Target, a Nif11 domain-containing protein from an Acidobacteriota bacterium (possibly a single domain of it): MLSPWQEDTMRNEMIGAVVRRAIEHPEFRQRLMDNPQEALAAHGFALEKADLAEIDKIRTRLQDGGDVEQQLVSIAENYGLNP

Starting design, a minibinder of 94 residues: SSERAREIYEEIKEALREALRKGASFEEILRLAKELFEKVGKEDLKELFRVKFVERNGKSNEEIAEEIIRNPDIARERLEVYALEAVREVYEDQ

The two are predicted to dock like this:
Amino acid sequence: MLSPWQEDTMRNEMIGAVVRRAIEHPEFRQRLMDNPQEALAAHGFALEKADLAEIDKIRTRLQDGGDVEQQLVSIAENYGLNP
Amino acid sequence: SSERAREIYEEIKEALREALRKGASFEEILRLAKELFEKVGKEDLKELFRVKFVERNGKSNEEIAEEIIRNPDIARERLEVYALEAVREVYEDQ
């Protein structure tokens, strides 16, 4: 069984993969904004309820404005991802 | 093709289980998973997406899977997701 911090590591890497896909694929980005649970499931991401809350925070930042691509890059850096 | 994709996925999981039995750390298992999926060809990764998508969403949604895999970068991006999913499945089987 995974430990709590191993679970956190897996969560962060999965969320990072979601962010990376949103950066590279505007169609996925739009689906994520419109219906995040459907978009994640359709694109094969296995996220739990706590992970969906984090995705909701990301969506809120993107809705609140600015350069979507720049905000996604900044968010990716928060999850330890590099361009 | 779908049978080959399933076999590749299960072979990778078995390699991870063997490494875990030999005492590999979580970090080593995660790195190995990423390395093994990097060796899988792009078309096999796309076929694996179709297989796992149908398993999760049902065969009636297969046309949605076909639309998604037309994206040229999805095979590369699925590499990280498959590595994470395979690692989780191996640990939950323990």
């Amino acid at each position: 069984m995974l430990s709590p911090w191993q679970e956190d590591t897996m969560r962060n890497e999965m969320i990072g993969a979601v962010v990376r896909r949103a950066i590279e694929h505007p169609e996925f980005r739009q689906r994520l904004m419109d219906n995040p649970q459907e978009a994640l499931a359709a694109h094969g991401f296995a996220l739990e309820k706590a992970d969906l809350a984090e995705i909701d925070k990301i969506r809120t930042r993107l809705q609140d404005g600015g350069d979507v691509e720049q905000q996604l890059v900044s968010i990716a850096e928060n999850y330890g991802l590099n361009p | 093709s779908s049978e080959r994709a399933r076999e590749i996925y299960e072979e990778i999981k078995e390699a991870l289980r063997e490494a875990l039995r030999k005492g590999a750390s979580f970090e080593e298992i995660l790195r190995l998973a990423k390395e093994l999926f990097e060796k899988v060809g792009k078309e096999d990764l796309k076929e694996l997406f179709r297989v796992k998508f149908v398993e999760r969403n049902g065969k009636s949604n297969e046309e949605i899977a076909e639309e998604i895999i037309r994206n040229p970068d999805i095979a590369r991006e699925r590499l990280e997701v498959y590595a994470l999913e395979a690692v989780r499945e191996v640990y939950e089987d323990q």

The site on the target included a hydrophobic patch near the N-terminus (Leu2, Met10, Met14), a largely charged helical face (Glu13, Arg20, Arg21, Glu24) ending at His25, and a helix end running into a loop (Ala41 to Ala46). The binder met it mainly with helix 5, supported by helices 2 and 3. All structures and outcomes here were computed, and none was measured in an experiment. Each candidate was made from the running best and compared with it.

Carrying proline in place of Ser60 and arginine in place of Glu80, the first candidate was improved in predicted binding over the starting design. Binder position 60, in a loop, had no lasting target contact either way. On helix 5, Glu80 had formed a salt bridge with target Arg20, whereas Arg80 paired with target Glu13 while sitting near the like charge of Arg20. Binder Arg56, Ile64 and Ile74 picked up contacts, and binder Arg76 and Arg88 lost salt bridges. Neither mutation could be credited alone, and both were carried forward.

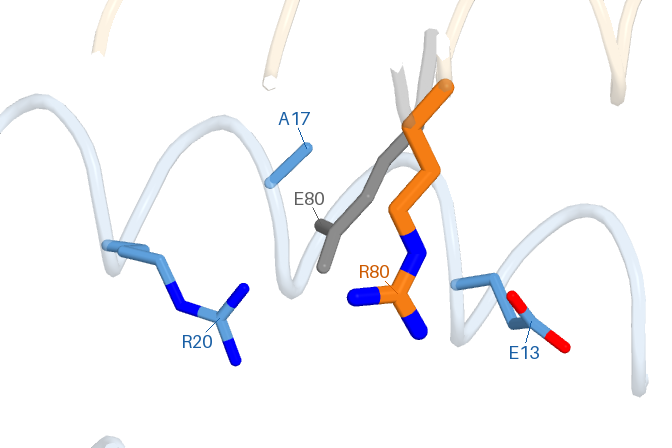
Arginine (orange) in place of binder Glu80 (gray), with target Glu13, Ala17 and Arg20 in blue. Dashes in these pictures mark polar contacts in a single prediction; the text counts only contacts that most of the models share.

Valine in place of Arg88 was annotated from the prediction as probably a much worse binder. In the running best, this helix 5 arginine lay against target Met10. The candidate could not be placed reliably on the target, so there were no new contacts to read. A short, branched valine may have lacked the reach, and it also suits a helix less well.

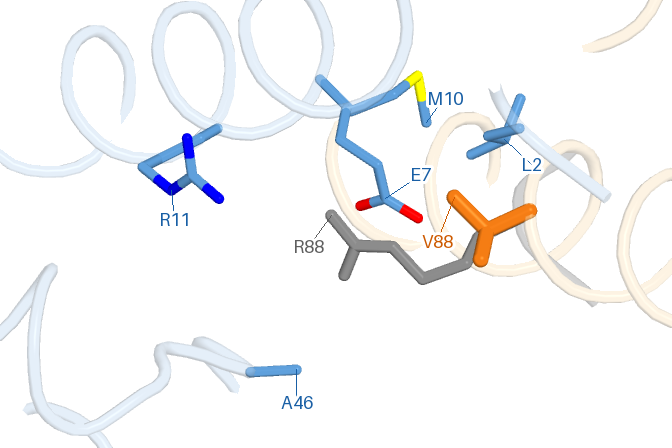
Valine in place of Arg88, overlaid on the earlier pose, with target Glu7, Met10 and Arg11.

For alanine in place of Glu77, the direction of predicted binding was downward. The helix 5 glutamate had formed a salt bridge with target Arg21 and rested against both that residue and target Phe45. No dependable complex emerged with alanine, whose methyl group presumably left the arginine without a charged partner there.

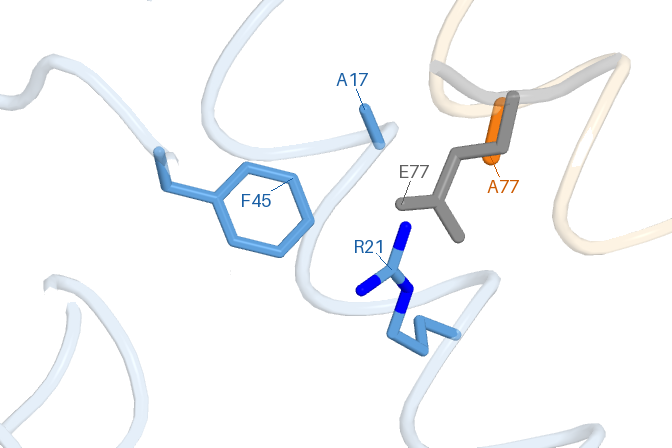
Alanine in place of Glu77, with target Ala17, Arg21 and Phe45.

The computed effect of leucine in place of Phe26 together with tryptophan in place of Glu77 was a large reduction in binding. Phe26, on binder helix 2, had nestled among target Leu2, Gln6, Thr9 and Met10. The pair removed that ring and put a bulky, neutral one where an acid had faced target Arg21. The resulting arrangement was uncertain, and the loss could not be divided between the mutations.

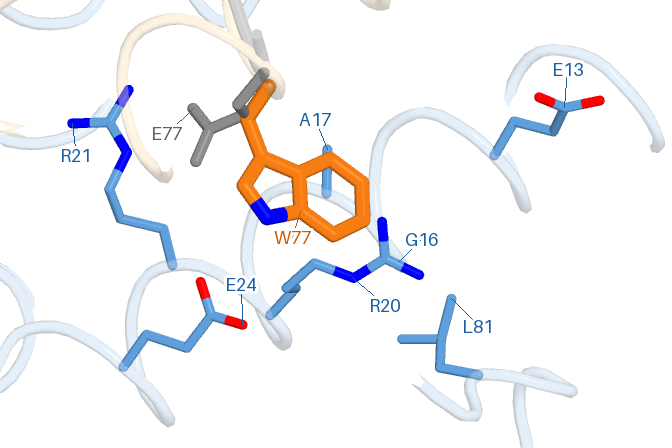
Tryptophan in place of Glu77, overlaid on the earlier pose, with target Ala17, Arg20, Arg21 and Glu24.

With glutamine in place of Phe26, the binder was predicted to be severely impaired relative to the running best. The model no longer settled on a trustworthy binding mode. A flexible, polar amide was probably a poor substitute for a flat hydrophobic ring against target Leu2 and Met10.

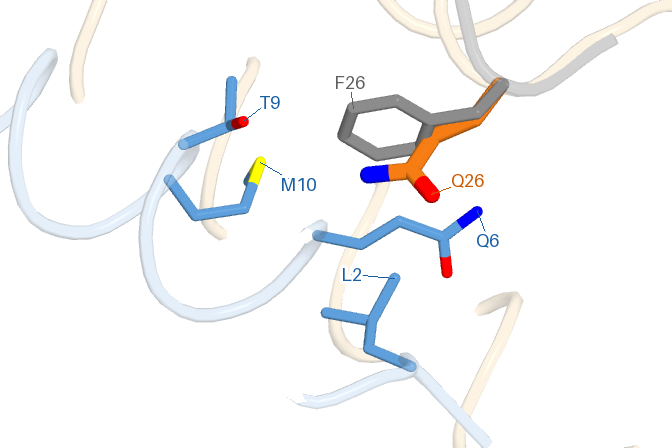
Glutamine in place of Phe26, overlaid on the earlier pose, with target Leu2, Gln6, Thr9 and Met10.

Tyrosine in place of Phe53, combined with glutamate in place of Val87, was marked by the prediction as probably a far worse binder. Phe53 on helix 3 had touched target Ala42, and Val87 on helix 5 had touched target Met10. The new contacts could not be established. A charge beside the methionine was a plausible cost, but the tyrosine's added hydroxyl could also have contributed.

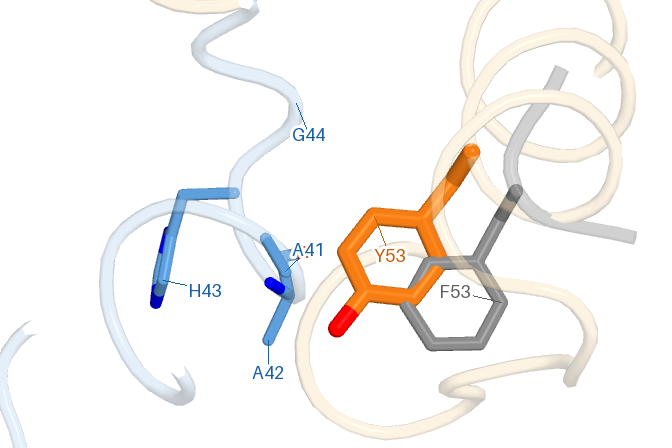
Tyrosine in place of Phe53, overlaid on the earlier pose, with target Ala41 to Gly44.

Tyrosine in place of Phe26 sent predicted binding sharply downward. The mutation kept the ring and added only a hydroxyl, yet the binder's position on the target became uncertain. Taken with the glutamine result, this suggested that the surface around target Leu2 and Met10 tolerated little polarity from this position, and perhaps no extra length.

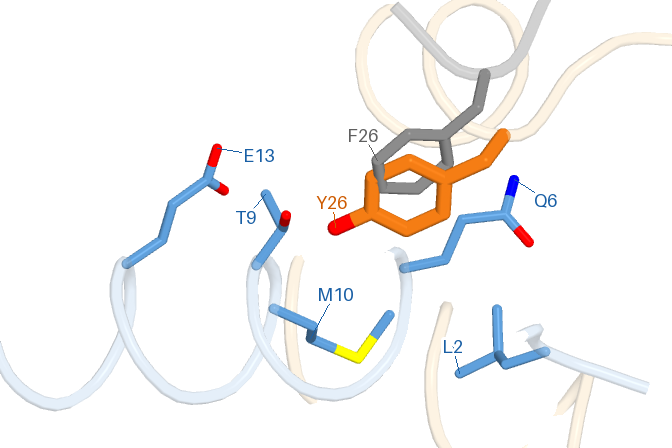
Tyrosine in place of Phe26, with target Leu2, Gln6, Thr9, Met10 and Glu13.

The effect of arginine in place of Glu77, judged against the running best, was a large reduction in modelled binding. No reliable structure was obtained. Reversing the charge would have turned the attraction to target Arg21 into repulsion, with target Arg20 also nearby, which may explain why it cost more than simply removing the charge with alanine.

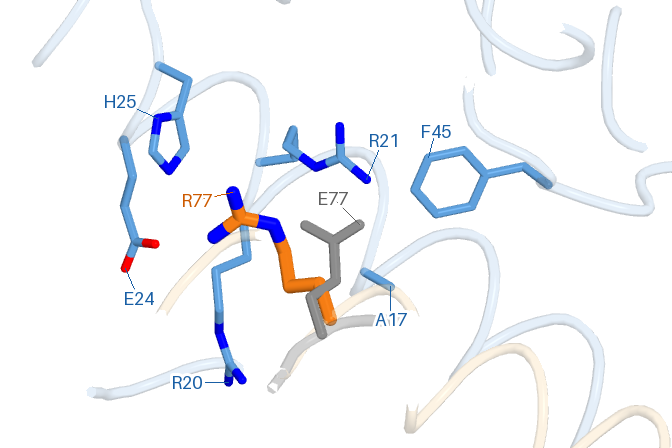
Arginine in place of Glu77, overlaid on the earlier pose, with target Arg20, Arg21, Glu24 and His25.

Carrying glutamine in place of Phe53, the binder was greatly improved in predicted binding. Where the ring had only leaned on target Ala42, the amide formed hydrogen bonds to the backbone of target Ala41 and Ala42. Binder Asn57 also bonded to the Ala41 backbone, while binder Arg56 lost its bond to the backbone of target Phe45. The last turn of a helix often leaves carbonyls without partners, so a hydrogen bond donor likely suited this spot better than a ring. The candidate became the running best.

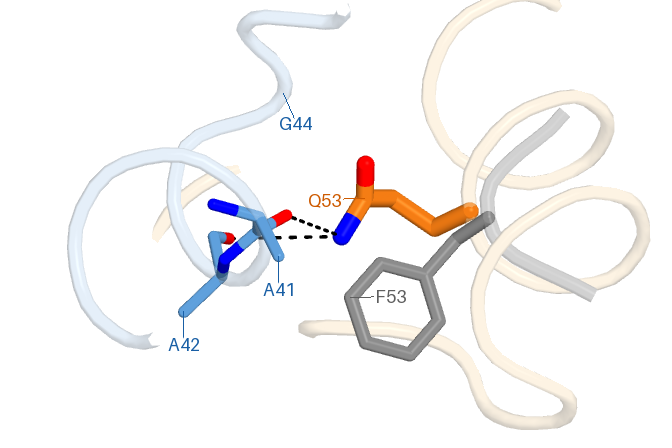
Glutamine in place of Phe53, with target Ala41, Ala42 and Gly44.

Asparagine in place of Arg78 was annotated as probably a worse binder in the model. The helix 5 arginine had reached the backbone of target His43 and Gly44 with hydrogen bonds, although it sat near the like charge of target Arg21. Asparagine bonded to Arg21 instead, and binder Glu77 gained a salt bridge with target Arg20. These gains apparently did not make up for the shorter side chain losing the backbone contacts.

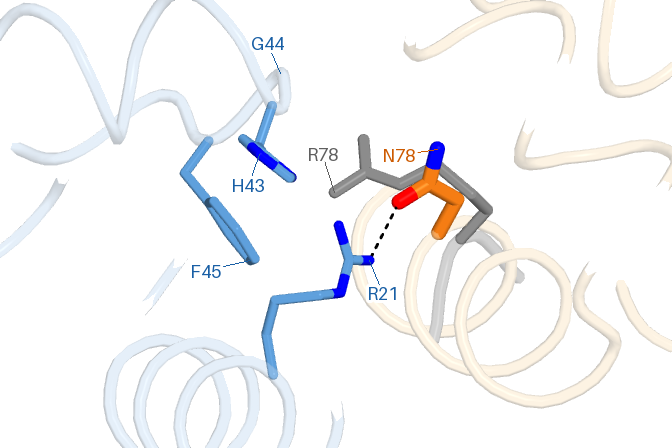
Asparagine in place of Arg78, with target Arg21, His43, Gly44 and Phe45.

For glutamine in place of Arg78, predicted binding moved upward. One methylene longer than asparagine, glutamine formed a hydrogen bond with target Arg21 while still touching target Gly44 and bonding to its backbone. It seemed to relieve the repulsion without giving up the loop. Elsewhere, binder Phe49 met Gly44, and binder Glu67 bonded to target His25 while approaching the like charge of target Glu27. Gln78 was carried forward.

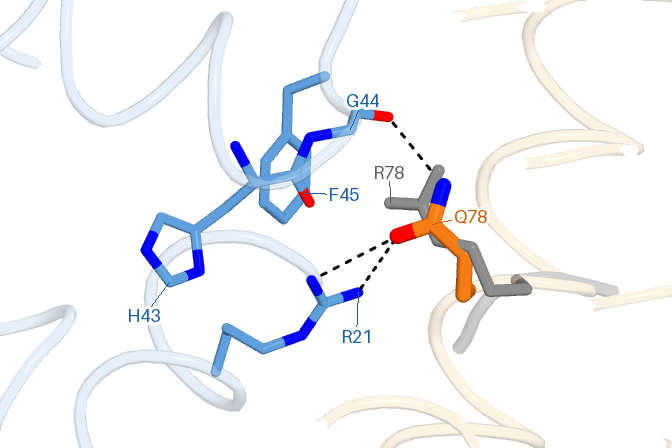
Glutamine in place of Arg78, with target Arg21, His43, Gly44 and Phe45.

The expected effect of glycine in place of Gln78 was a large reduction in binding. The hydrogen bonds to target Arg21 and Gly44 disappeared, leaving only a glancing contact with target Phe45. Binder Lys52 and Arg56 made new contacts with that loop, evidently without compensating. Glycine's flexibility may also have weakened helix 5.

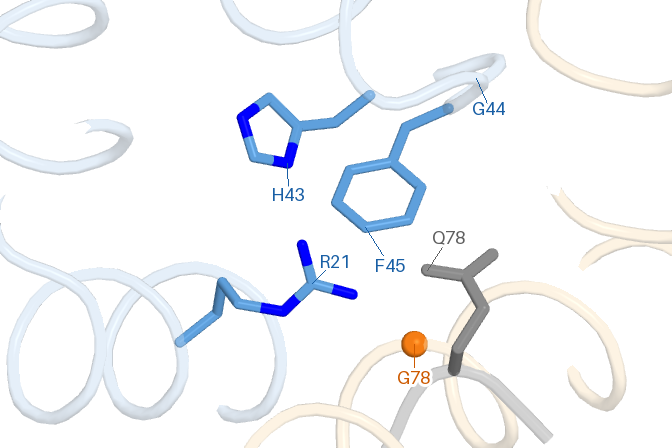
Glycine in place of Gln78, with target Arg21, His43, Gly44 and Phe45.

With leucine in place of Ile74, the binder was essentially unchanged in predicted binding. The helix 5 isoleucine had lain against target Arg21, Glu24 and His25, whereas leucine touched only Glu24. Binder Phe49 and Gln78 let go of target Gly44 as binder Lys52 and Arg56 moved onto it. The exact hydrophobic shape at position 74 seemed to matter little, and the running best stayed as it was.

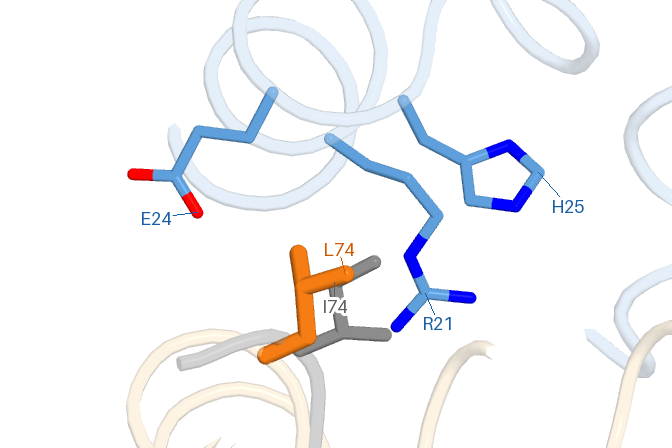
Leucine in place of Ile74, with target Arg21, Glu24 and His25.

The prediction marked glutamate in place of Ile74 as probably a better binder. Glutamate stayed against target His25 and added a hydrogen bond to it, something neither isoleucine nor leucine could offer, and this may have outweighed the nearby like charge of target Glu24. Binder Lys52 and Arg56 gained contact with target Gly44, and binder Asn57 with target Ala42. Among the losses was the bond from binder Gln78 to Gly44, which therefore appeared dispensable in this setting. This candidate became the running best.

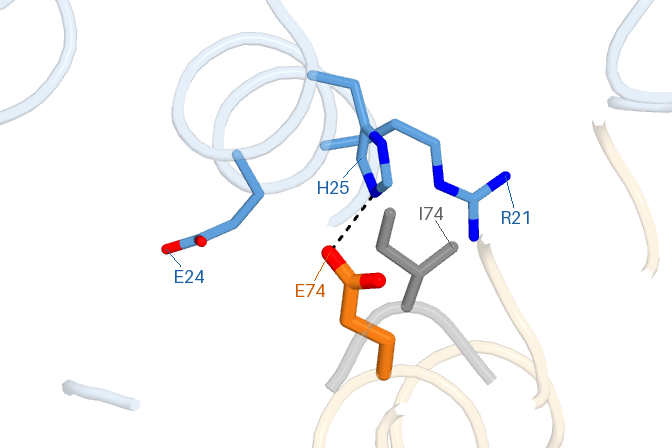
Glutamate in place of Ile74, with target Arg21, Glu24 and His25.

Serine in place of Gln53 shifted computed binding downward. Glutamine had been bonded to the backbone of target Ala42, while serine only grazed target Ala41 and Ala42. Binder Lys52 and Arg56 lost contacts in the same region, although others appeared, including a salt bridge from binder Glu74 to target Arg21. Serine was polar but probably too short to make the backbone bond.

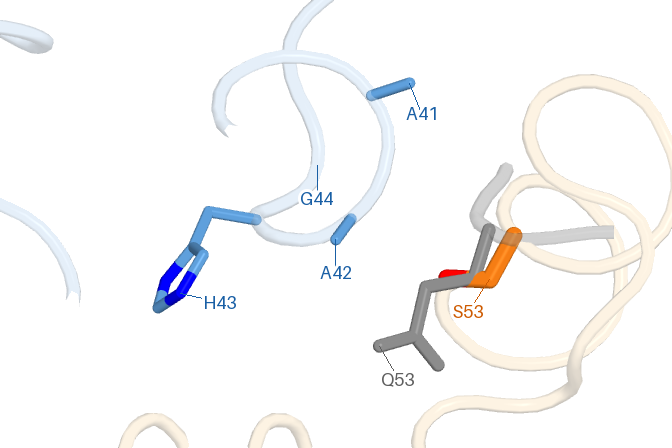
Serine in place of Gln53, with target Ala41 to Gly44.

The effect of methionine in place of Arg88 was a large reduction in predicted binding. By this stage the arginine was modelled in salt bridges with target Glu48 and Asp51. Methionine lay against target Met10, much as arginine had earlier, but could not pair with the acids. Since a long neutral side chain fared badly, as the short valine had, positive charge was likely important here in addition to reach.

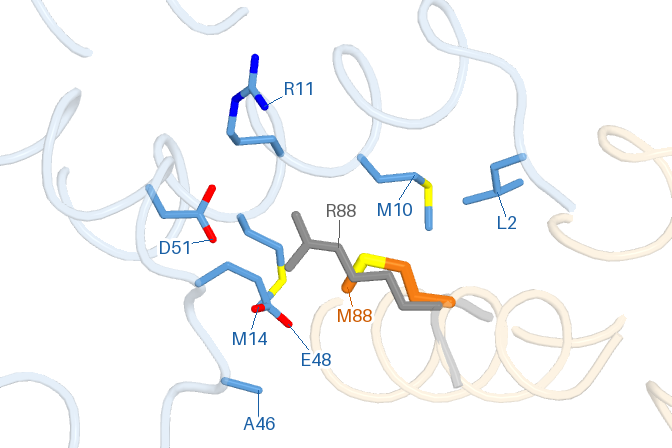
Methionine in place of Arg88, with target Met10, Glu48 and Asp51.

Carrying tyrosine in place of Gln53, the binder was strongly impaired in modelled binding. The hydrogen bond to the backbone of target Ala42 gave way to ring contacts with target His43 and Gly44. Binder Phe49 lost His43, and binder Arg56 lost target Ala41 and Gly44, suggesting that the ring crowded out its neighbours.

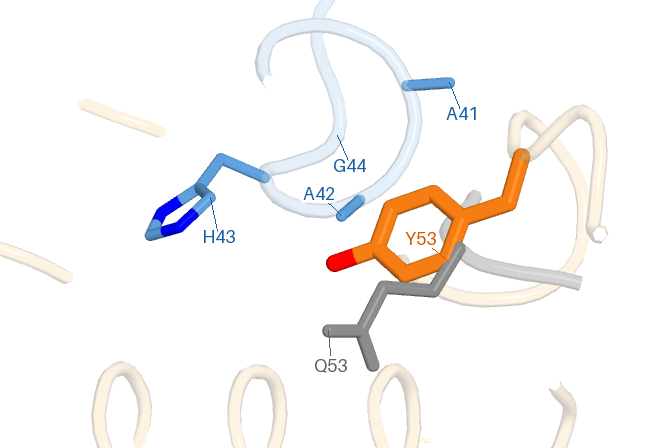
Tyrosine in place of Gln53, with target Ala41 to Gly44.

Phenylalanine in place of Gln53, a return to the starting residue, was predicted to give probably a much worse binder. Like tyrosine, it settled on target His43 and Gly44 without the backbone bond, and binder Phe49 and Arg56 again lost contacts. Binder Leu30 also left target Met10, and new polar contacts from binder Lys52 and Glu74 did not offset the losses. The similar outcomes pointed to the ring, more than tyrosine's hydroxyl, as the problem.

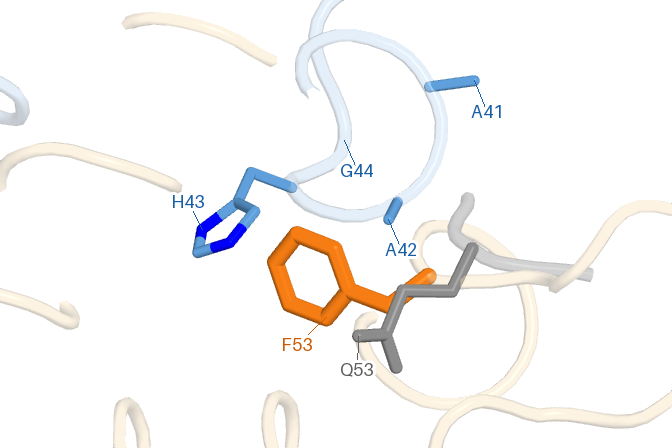
Phenylalanine in place of Gln53, with target Ala41 to Gly44.

The best design overall carried Gln53, Pro60, Glu74, Gln78 and Arg80, and was predicted to bind far better than the start. Its sequence was: SSERAREIYEEIKEALREALRKGASFEEILRLAKELFEKVGKEDLKELFRVKQVERNGKPNEEIAEEIIRNPDEAREQLRVYALEAVREVYEDQ

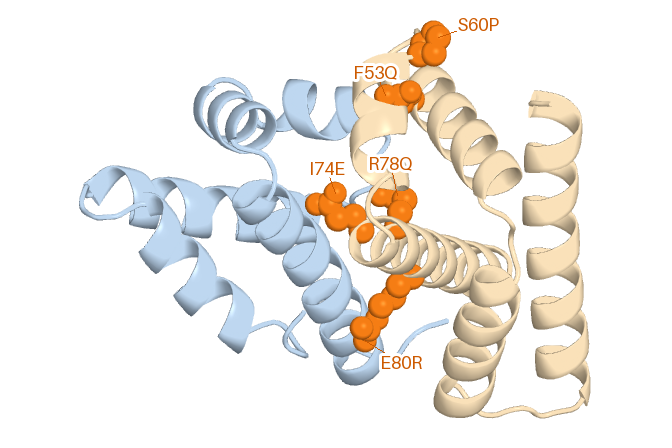
The whole final complex, with the target in pale blue, the binder in pale orange and the side chains that differ from the start as orange spheres.

Against this target, the predictions favored hydrophobic cover for the N-terminal patch and polar side chains of sufficient length elsewhere. Binder Phe26, Leu30, Val81, Leu84, Val87 and Tyr91 covered target Leu2, Met10 and Met14. Position 26 did best as phenylalanine, with both glutamine and tyrosine strongly disfavored. Among the charges, the predictions favored glutamate at binder position 77, facing target Arg20 and Arg21, and arginine at 88, facing target Glu48 and Asp51. Binder Pro60 and Arg80 were favored only as a pair, and neither kept a steady target contact in the final complex.

Along the target stretch from Ala41 to Gly44 and around target Arg21 and His25, the predictions favored hydrogen bonds: glutamine at binder position 53 to the Ala42 backbone, glutamine at 78 to Arg21, and glutamate at 74 to His25. They disfavored aromatic rings at 53, shorter side chains at 53 or 78, and any loss or reversal of charge tried at 77 or 88.